The nanobody in this study covers a mixed surface on a bacterial DUF4258 domain-containing protein: a stretch of the N-terminal loop, the end of a helix, and neighboring aromatic, aliphatic and acidic side chains. All structures and outcomes here are computed, and none has been tested in the laboratory.

Target sequence: MQNRHNNLPIMFSSHAKDSMRKRGADEGDIIKTIQQSQWQEAKEGRFEAKLDFPYNKDWNKKHYSTKQVNPVFVIEQGRVVVITVYVFYFN

Starting nanobody: QVQLVESGGGLAKPGGSLRLSCVATGTLSIINTMGWYRQAPGKDRELVAEINLFGGIKYADSVKGRFTISRDDAKNAVYLQMSDLKSEDTAVYYCNIKDIKRIRGLYRIIAYWGQGTRVTVSS

Residues are numbered sequentially along each chain, without an antibody numbering scheme. Edits are always in the nanobody, and each variant is compared with the current lead, initially the starting design. In that design, CDR1 touches target Trp39, CDR2 reaches target His5, Gln35 and Trp39, and CDR3 spreads over target Trp39, Glu41, Phe47 and Ile75.

## Variant 1

Phe54→Ile changes a CDR2 contact with target Gln35 and Trp39. In CDR3, Leu106→His replaces a residue touching target Gly45, and Ile109→Asn one lying against target Trp39, Gln40, Glu41 and Phe47. The combination is predicted to diminish binding sharply, with no reliable pose. Losing an aromatic ring and making two hydrophobic residues polar could each contribute.

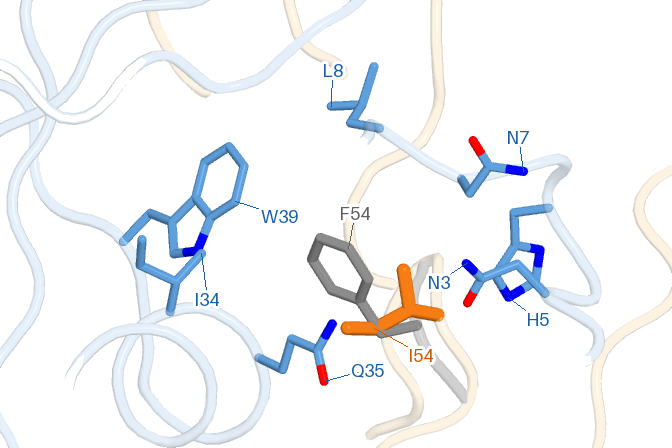
Phe54→Ile overlaid on the earlier pose near target Gln35 and Trp39, with the old side chain gray, the new orange and target residues blue. Here and below, any dashes link polar atoms that lie close in one sampled model; the text follows the consensus of the predictions, so the two can differ.

## Variant 2

Ile100→Thr alters a CDR3 contact with target Trp39 and Ile75, while Arg108→Tyr replaces the salt-bridge partner of target Glu41. Predicted binding diminishes greatly, and the model cannot place the nanobody confidently. Threonine offers less nonpolar surface, and tyrosine lacks the positive charge.

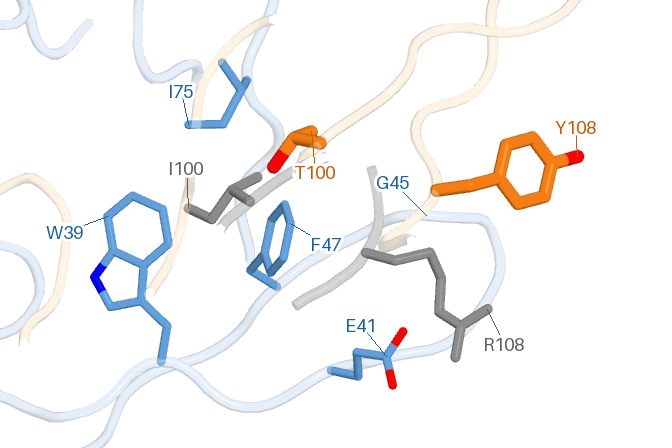
Ile100→Thr and Arg108→Tyr near target Trp39, Glu41 and Ile75.

## Variant 3

Leu53→Ala shortens a CDR2 residue resting on target His5. Ile100→Met and Arg108→Trp change the contacts with target Trp39, Ile75 and Glu41. These edits are predicted to diminish binding severely, leaving the pose uncertain. Methionine stays hydrophobic, but that may not offset the missing charge and shorter side chain elsewhere.

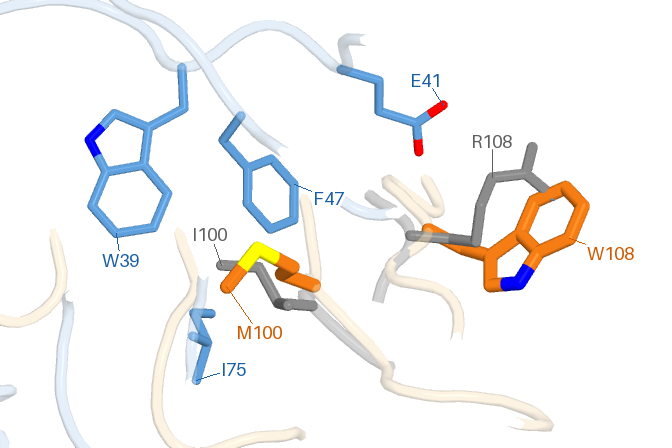
Arg108→Trp and Ile100→Met overlaid on the earlier pose near target Trp39, Glu41 and Ile75.

## Variant 4

Leu53→Lys puts a charge where leucine meets target His5, and Ile109→His alters the residue against target Trp39 and Phe47. Modelled binding diminishes steeply, and no dependable pose emerges. Polar replacements may suit these packing contacts poorly.

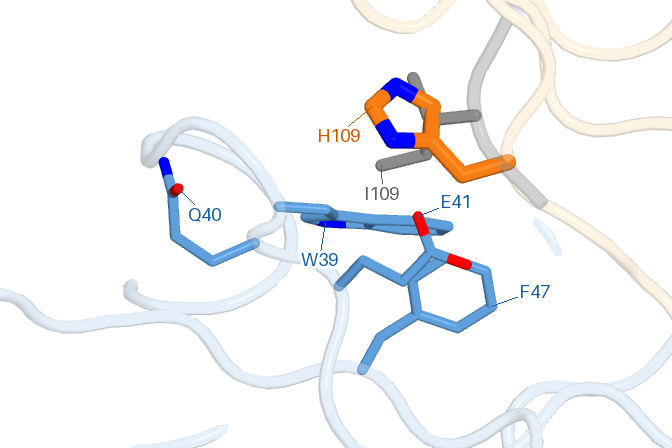
Ile109→His near target Trp39, Glu41 and Phe47.

## Variant 5

Ile100→Phe, Leu106→Tyr and Ile109→Phe put rings in place of CDR3 side chains touching target Trp39, Gly45, Phe47 and Ile75. The set is predicted to diminish binding greatly, without a settled pose. Crowding is plausible, since hydrophobic residues must also fit the space available.

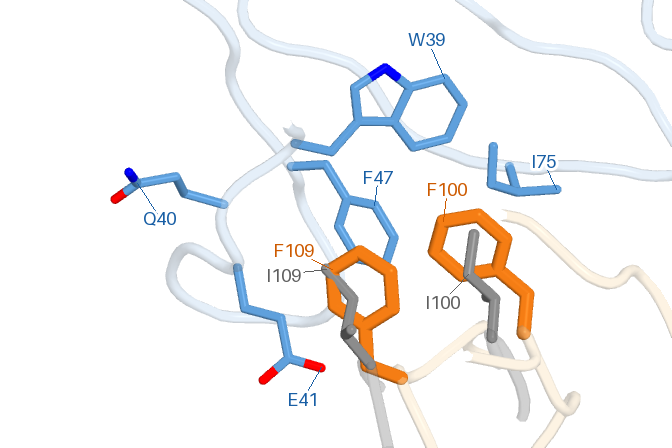
Ile109→Phe and Ile100→Phe near target Trp39, Phe47 and Ile75.

## Variant 6

Asn52→Ser shortens the CDR2 residue hydrogen-bonded to the backbone of target Gln35. Tyr107→Phe removes a hydroxyl from the CDR3 ring against target Phe47 and Ile75. The pair is predicted to diminish binding. Both new residues keep those contacts, and Ser52 also bonds to the target Gln36 backbone. However, the pose shifts, separating Phe54 from target Trp39 and Ile100 from target Ile75, which may outweigh the gains.

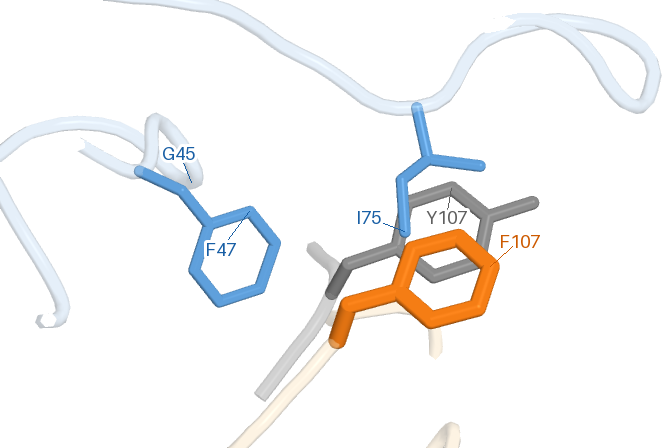
Tyr107→Phe near target Phe47 and Ile75.

## Variant 7

Gly55→Pro stiffens a CDR2 position with no steady contact. Tyr107→Thr and Ile109→Val shrink two residues lying on target Phe47. Predicted binding diminishes drastically, and the placement becomes unreliable. Reduced packing or a distorted loop could be responsible.

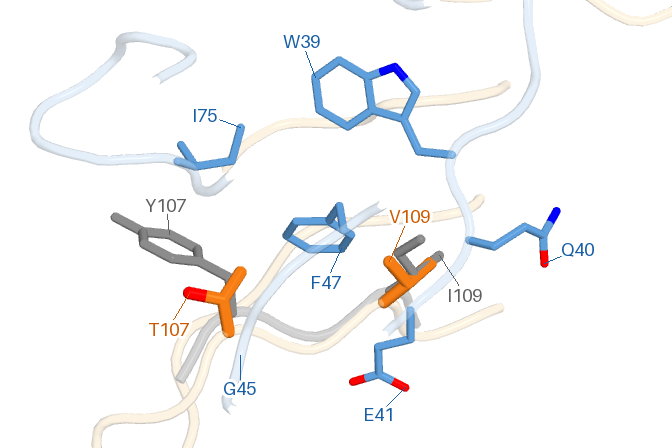
Ile109→Val and Tyr107→Thr near target Trp39, Phe47 and Ile75.

## Variant 8

Asn32→Leu changes the CDR1 contact with target Trp39, and Tyr107→Arg replaces the ring against target Phe47 and Ile75. Together they are predicted to boost binding greatly, and this variant becomes the current lead. Leu32 stays on Trp39, while Arg107 keeps only Phe47. Elsewhere, Ile30 reaches target Ile75, Phe54 target Ile34, and Leu106 target Glu44. Leucine plausibly suits the tryptophan ring better than a polar amide does, and arginine can lie along an aromatic face, but neither edit is tested alone.

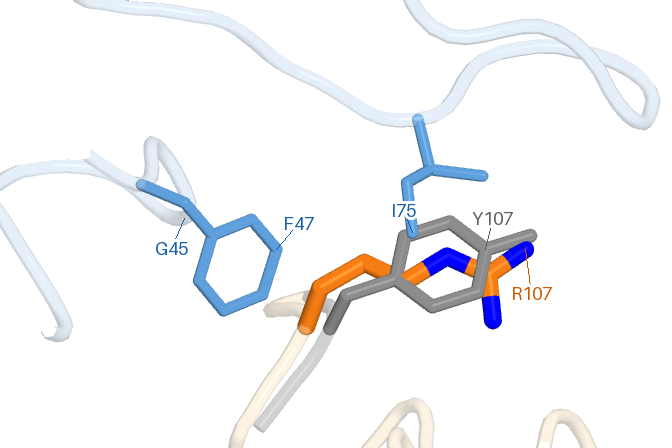
Tyr107→Arg near target Phe47 and Ile75.

## Variant 9

Leu53→Ile reshapes a residue now touching target Leu8, and Arg108→His replaces the partner of target Glu41. This variant is predicted to diminish binding. Ile53 adds target His5 and Trp39, but His108 holds no steady contact, and the shifted pose takes Ile100 off target Trp39 and Phe47. Histidine is probably too short and too weakly charged to sustain the salt bridge.

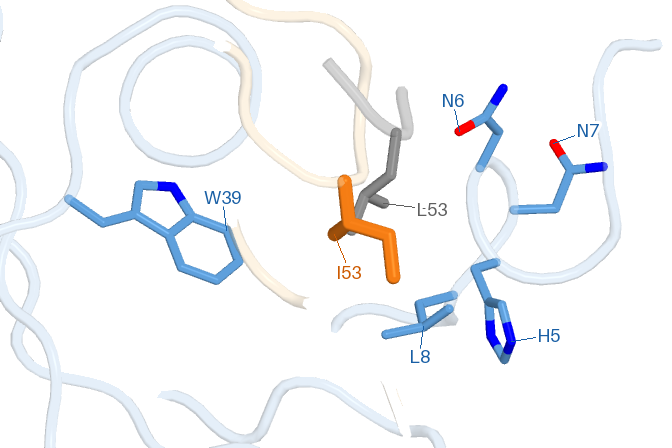
Leu53→Ile near target His5, Leu8 and Trp39.

## Variant 10

Phe54→Asn removes the ring contacting target Leu8, Ile34, Gln35 and Trp39. Ile109→Tyr enlarges the residue against target Trp39, Glu41 and Phe47. Computed binding diminishes sharply, with no trustworthy pose. One site may be underfilled and the other crowded.

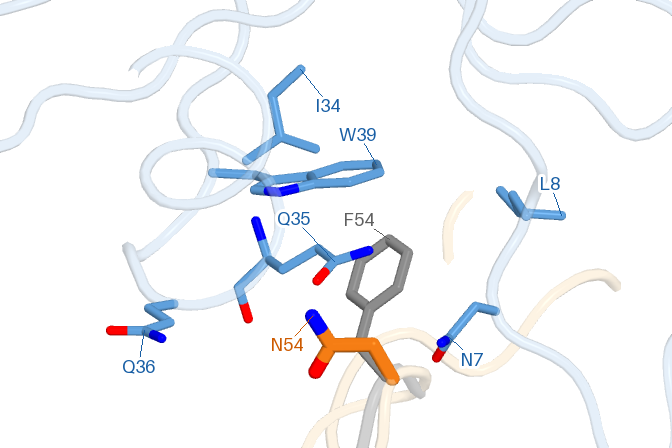
Phe54→Asn overlaid on the earlier pose near target Leu8, Ile34 and Trp39.

## Variant 11

Ser29→Tyr enlarges a CDR1 residue grazing target Gln2. Asn52→Met replaces the bonding partner of target Gln35, and Phe54→His alters the ring between target Leu8 and Trp39. The trio is predicted to diminish binding heavily. Tyr29 makes only glancing contact, and Met52 trades its hydrogen bond for packing on target Ser37 and Gln38. His54 bonds to the Leu8 backbone but leaves target Ile34 and Trp39, suggesting that new polar contacts compensate poorly for lost hydrophobic ones.

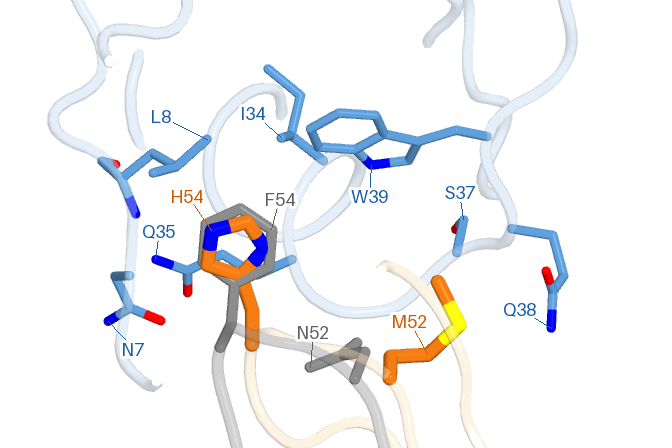
Phe54→His and Asn52→Met near target Leu8, Gln35 and Gln38.

## Variant 12

Phe54→Leu shrinks the residue against target Leu8, Ile34 and Trp39, while Ile100→Lys introduces a charge beside target Trp39, Phe47 and Ile75. Predicted binding diminishes greatly, and the pose is unresolved. Lysine likely suits this nonpolar patch poorly, and leucine may not fill the ring's space.

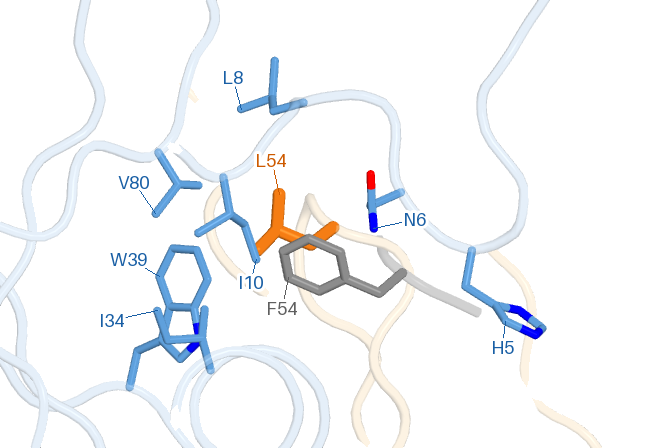
Phe54→Leu near target Leu8, Ile34 and Trp39.

## Variant 13

Ser29→Thr, Leu32→Phe and Arg108→Asn change residues that respectively brush target Gln2, rest on target Trp39 and pair with target Glu41. They are predicted to diminish binding substantially. Phe32 adds target Phe47 and Ile75, but Thr29 and Asn108 have no steady partners, and the pose moves, parting Ile100 from Trp39. The larger ring may displace Ile100, compounding the lost salt bridge.

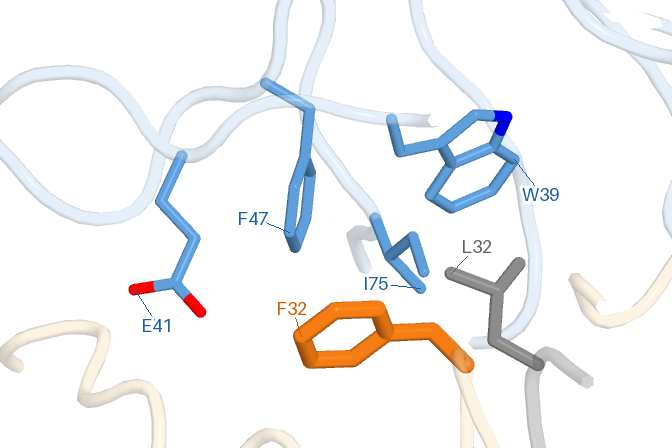
Leu32→Phe near target Trp39, Phe47 and Ile75.

## Variant 14

Leu28→Gly removes a CDR1 side chain that skims target Gln2, and Gly56→Tyr adds a ring at a CDR2 position without steady contact. The pair is predicted to boost binding and joins the current lead. Gly28 has no steady partner, while Tyr56 lies against target Gln36. Arg107 now touches target Ile75 and hydrogen-bonds to its backbone, though Ile100 loses target Phe47. Extending the interface may help, as may a more flexible CDR1.

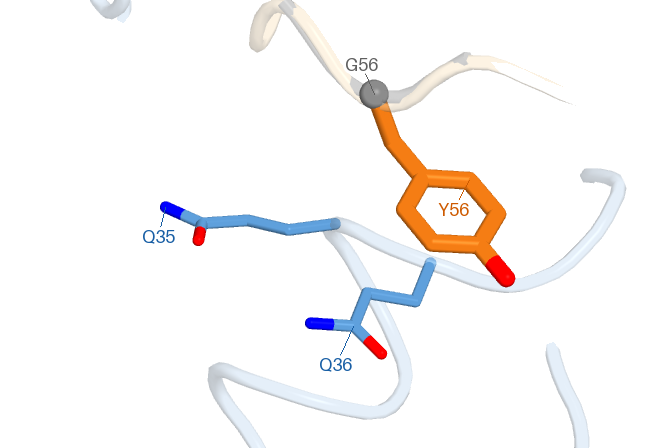
Gly56→Tyr near target Gln35 and Gln36.

## Variant 15

Lys58→Ser changes a CDR2 residue with no steady contact, and Arg108→Trp replaces the salt-bridge partner of target Glu41. Modelled binding diminishes severely, with no convincing pose. The lost charge pair is the likelier cause, although Lys58 could matter indirectly.

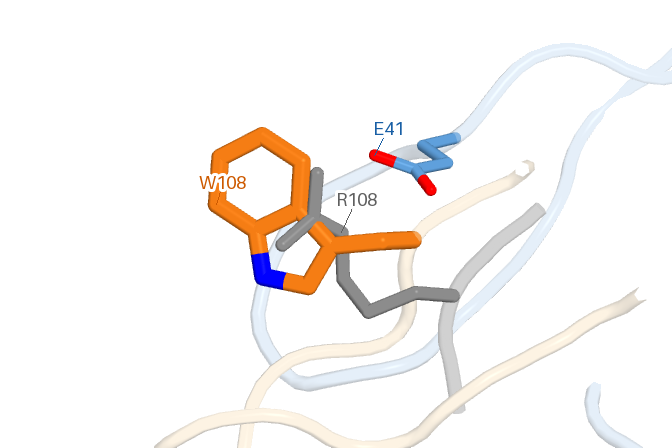
Arg108→Trp overlaid on the earlier pose near target Glu41.

## Variant 16

Leu53→Ile and Arg108→His revisit the contacts with target Leu8 and Glu41, joined by Ala111→Gln at a CDR3 position without steady contact. The combination is predicted to diminish binding sharply. Ile53 adds target Trp39, but His108 and Gln111 find no lasting partners. The pose shifts, Leu32 leaves Trp39, and Asn52 loses its bond to target Gln35. The salt bridge may help hold the nanobody's orientation.

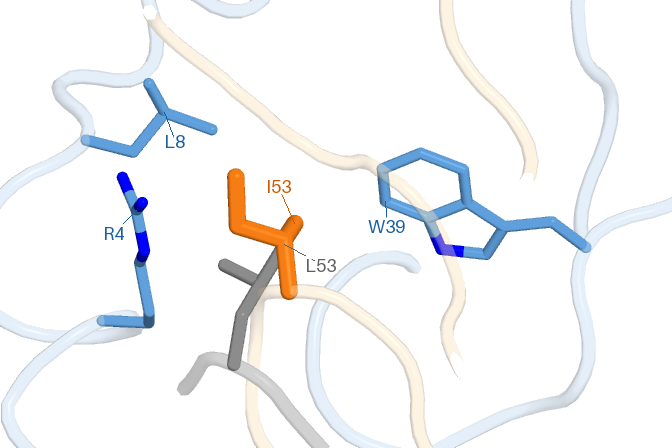
Leu53→Ile near target Arg4, Leu8 and Trp39.

## Variant 17

Leu53→Ile and Arg108→His, again at the contacts with target Leu8 and Glu41, come with Ile110→Ala, which trims a CDR3 residue lacking steady contact. Predicted binding diminishes greatly. Ile53 touches target Leu8 and Trp39, His108 only grazes target Gly45, and Ala110 gains nothing. Leu32 and Asn52 lose the same partners as in the previous variant, implicating the shared edits without separating them.

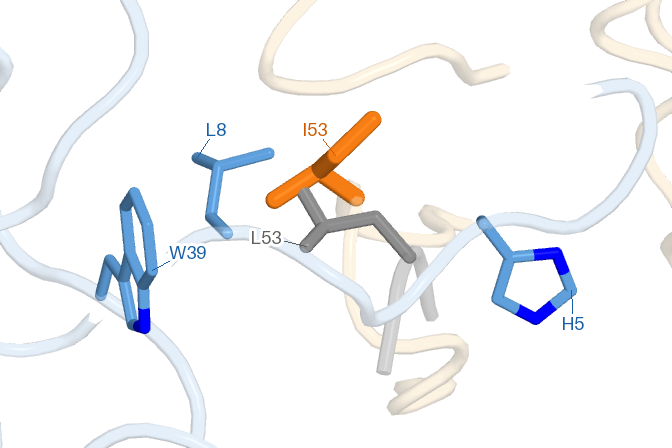
Leu53→Ile near target His5, Leu8 and Trp39.

## Variant 18

Leu53→Ile, at the contact with target Leu8, comes with Met34→Lys in CDR1 and Asp99→Glu in CDR3, where neither old residue steadily touches the target. This set is predicted to boost binding and is carried forward. Ile53 packs against target His5, Asn7 and Leu8. Ser29 forms a backbone hydrogen bond with His5, Ile30 moves from target Ile75 to His5, and framework Asn76 meets target Arg4. Fuller engagement of the N-terminal loop may explain the gain, though the contacts reveal no role for Lys34 or Glu99. The result also points to Arg108→His as the likelier liability in the earlier Ile53 variants.

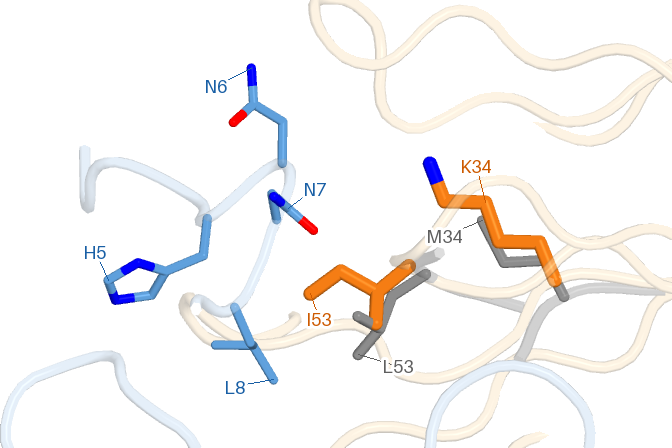
Leu53→Ile and Met34→Lys, with target His5, Asn7 and Leu8.

## What this target wants

Variant 18 is the best design overall, with a confidently modelled interface and a large predicted boost in binding over the start. It carries Leu28→Gly, Asn32→Leu, Met34→Lys, Leu53→Ile, Gly56→Tyr, Asp99→Glu and Tyr107→Arg.

Final nanobody: QVQLVESGGGLAKPGGSLRLSCVATGTGSIILTKGWYRQAPGKDRELVAEINIFGYIKYADSVKGRFTISRDDAKNAVYLQMSDLKSEDTAVYYCNIKEIKRIRGLRRIIAYWGQGTRVTVSS

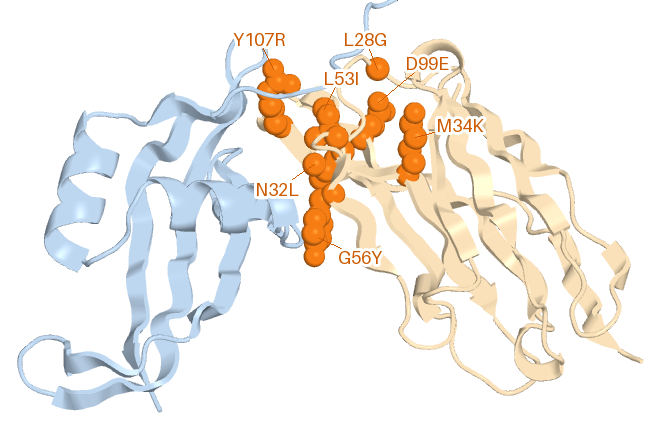
The final complex, with the target pale blue, the nanobody pale orange and side chains that differ from the start as orange spheres.

The predictions favor closely fitted hydrophobic side chains around target Trp39: Leu32, Ile100 and Ile109 on the nanobody, plus an aromatic Phe54 that also reaches target Leu8 and Ile34. They favor a long, positive Arg108 opposite target Glu41, Arg107 along target Phe47 and Ile75, and Asn52 bonded to the target Gln35 backbone. At the edges, the favored design places Tyr56 on target Gln36 and Ile53 against the N-terminal loop.

The predictions argue against giving up the salt bridge, making Phe54 smaller or polar, and changing the size or polarity of Ile100 and Ile109. Because every variant combines edits, these preferences are inferences from recurring patterns. Added contacts appear most useful when the central ones stay in place.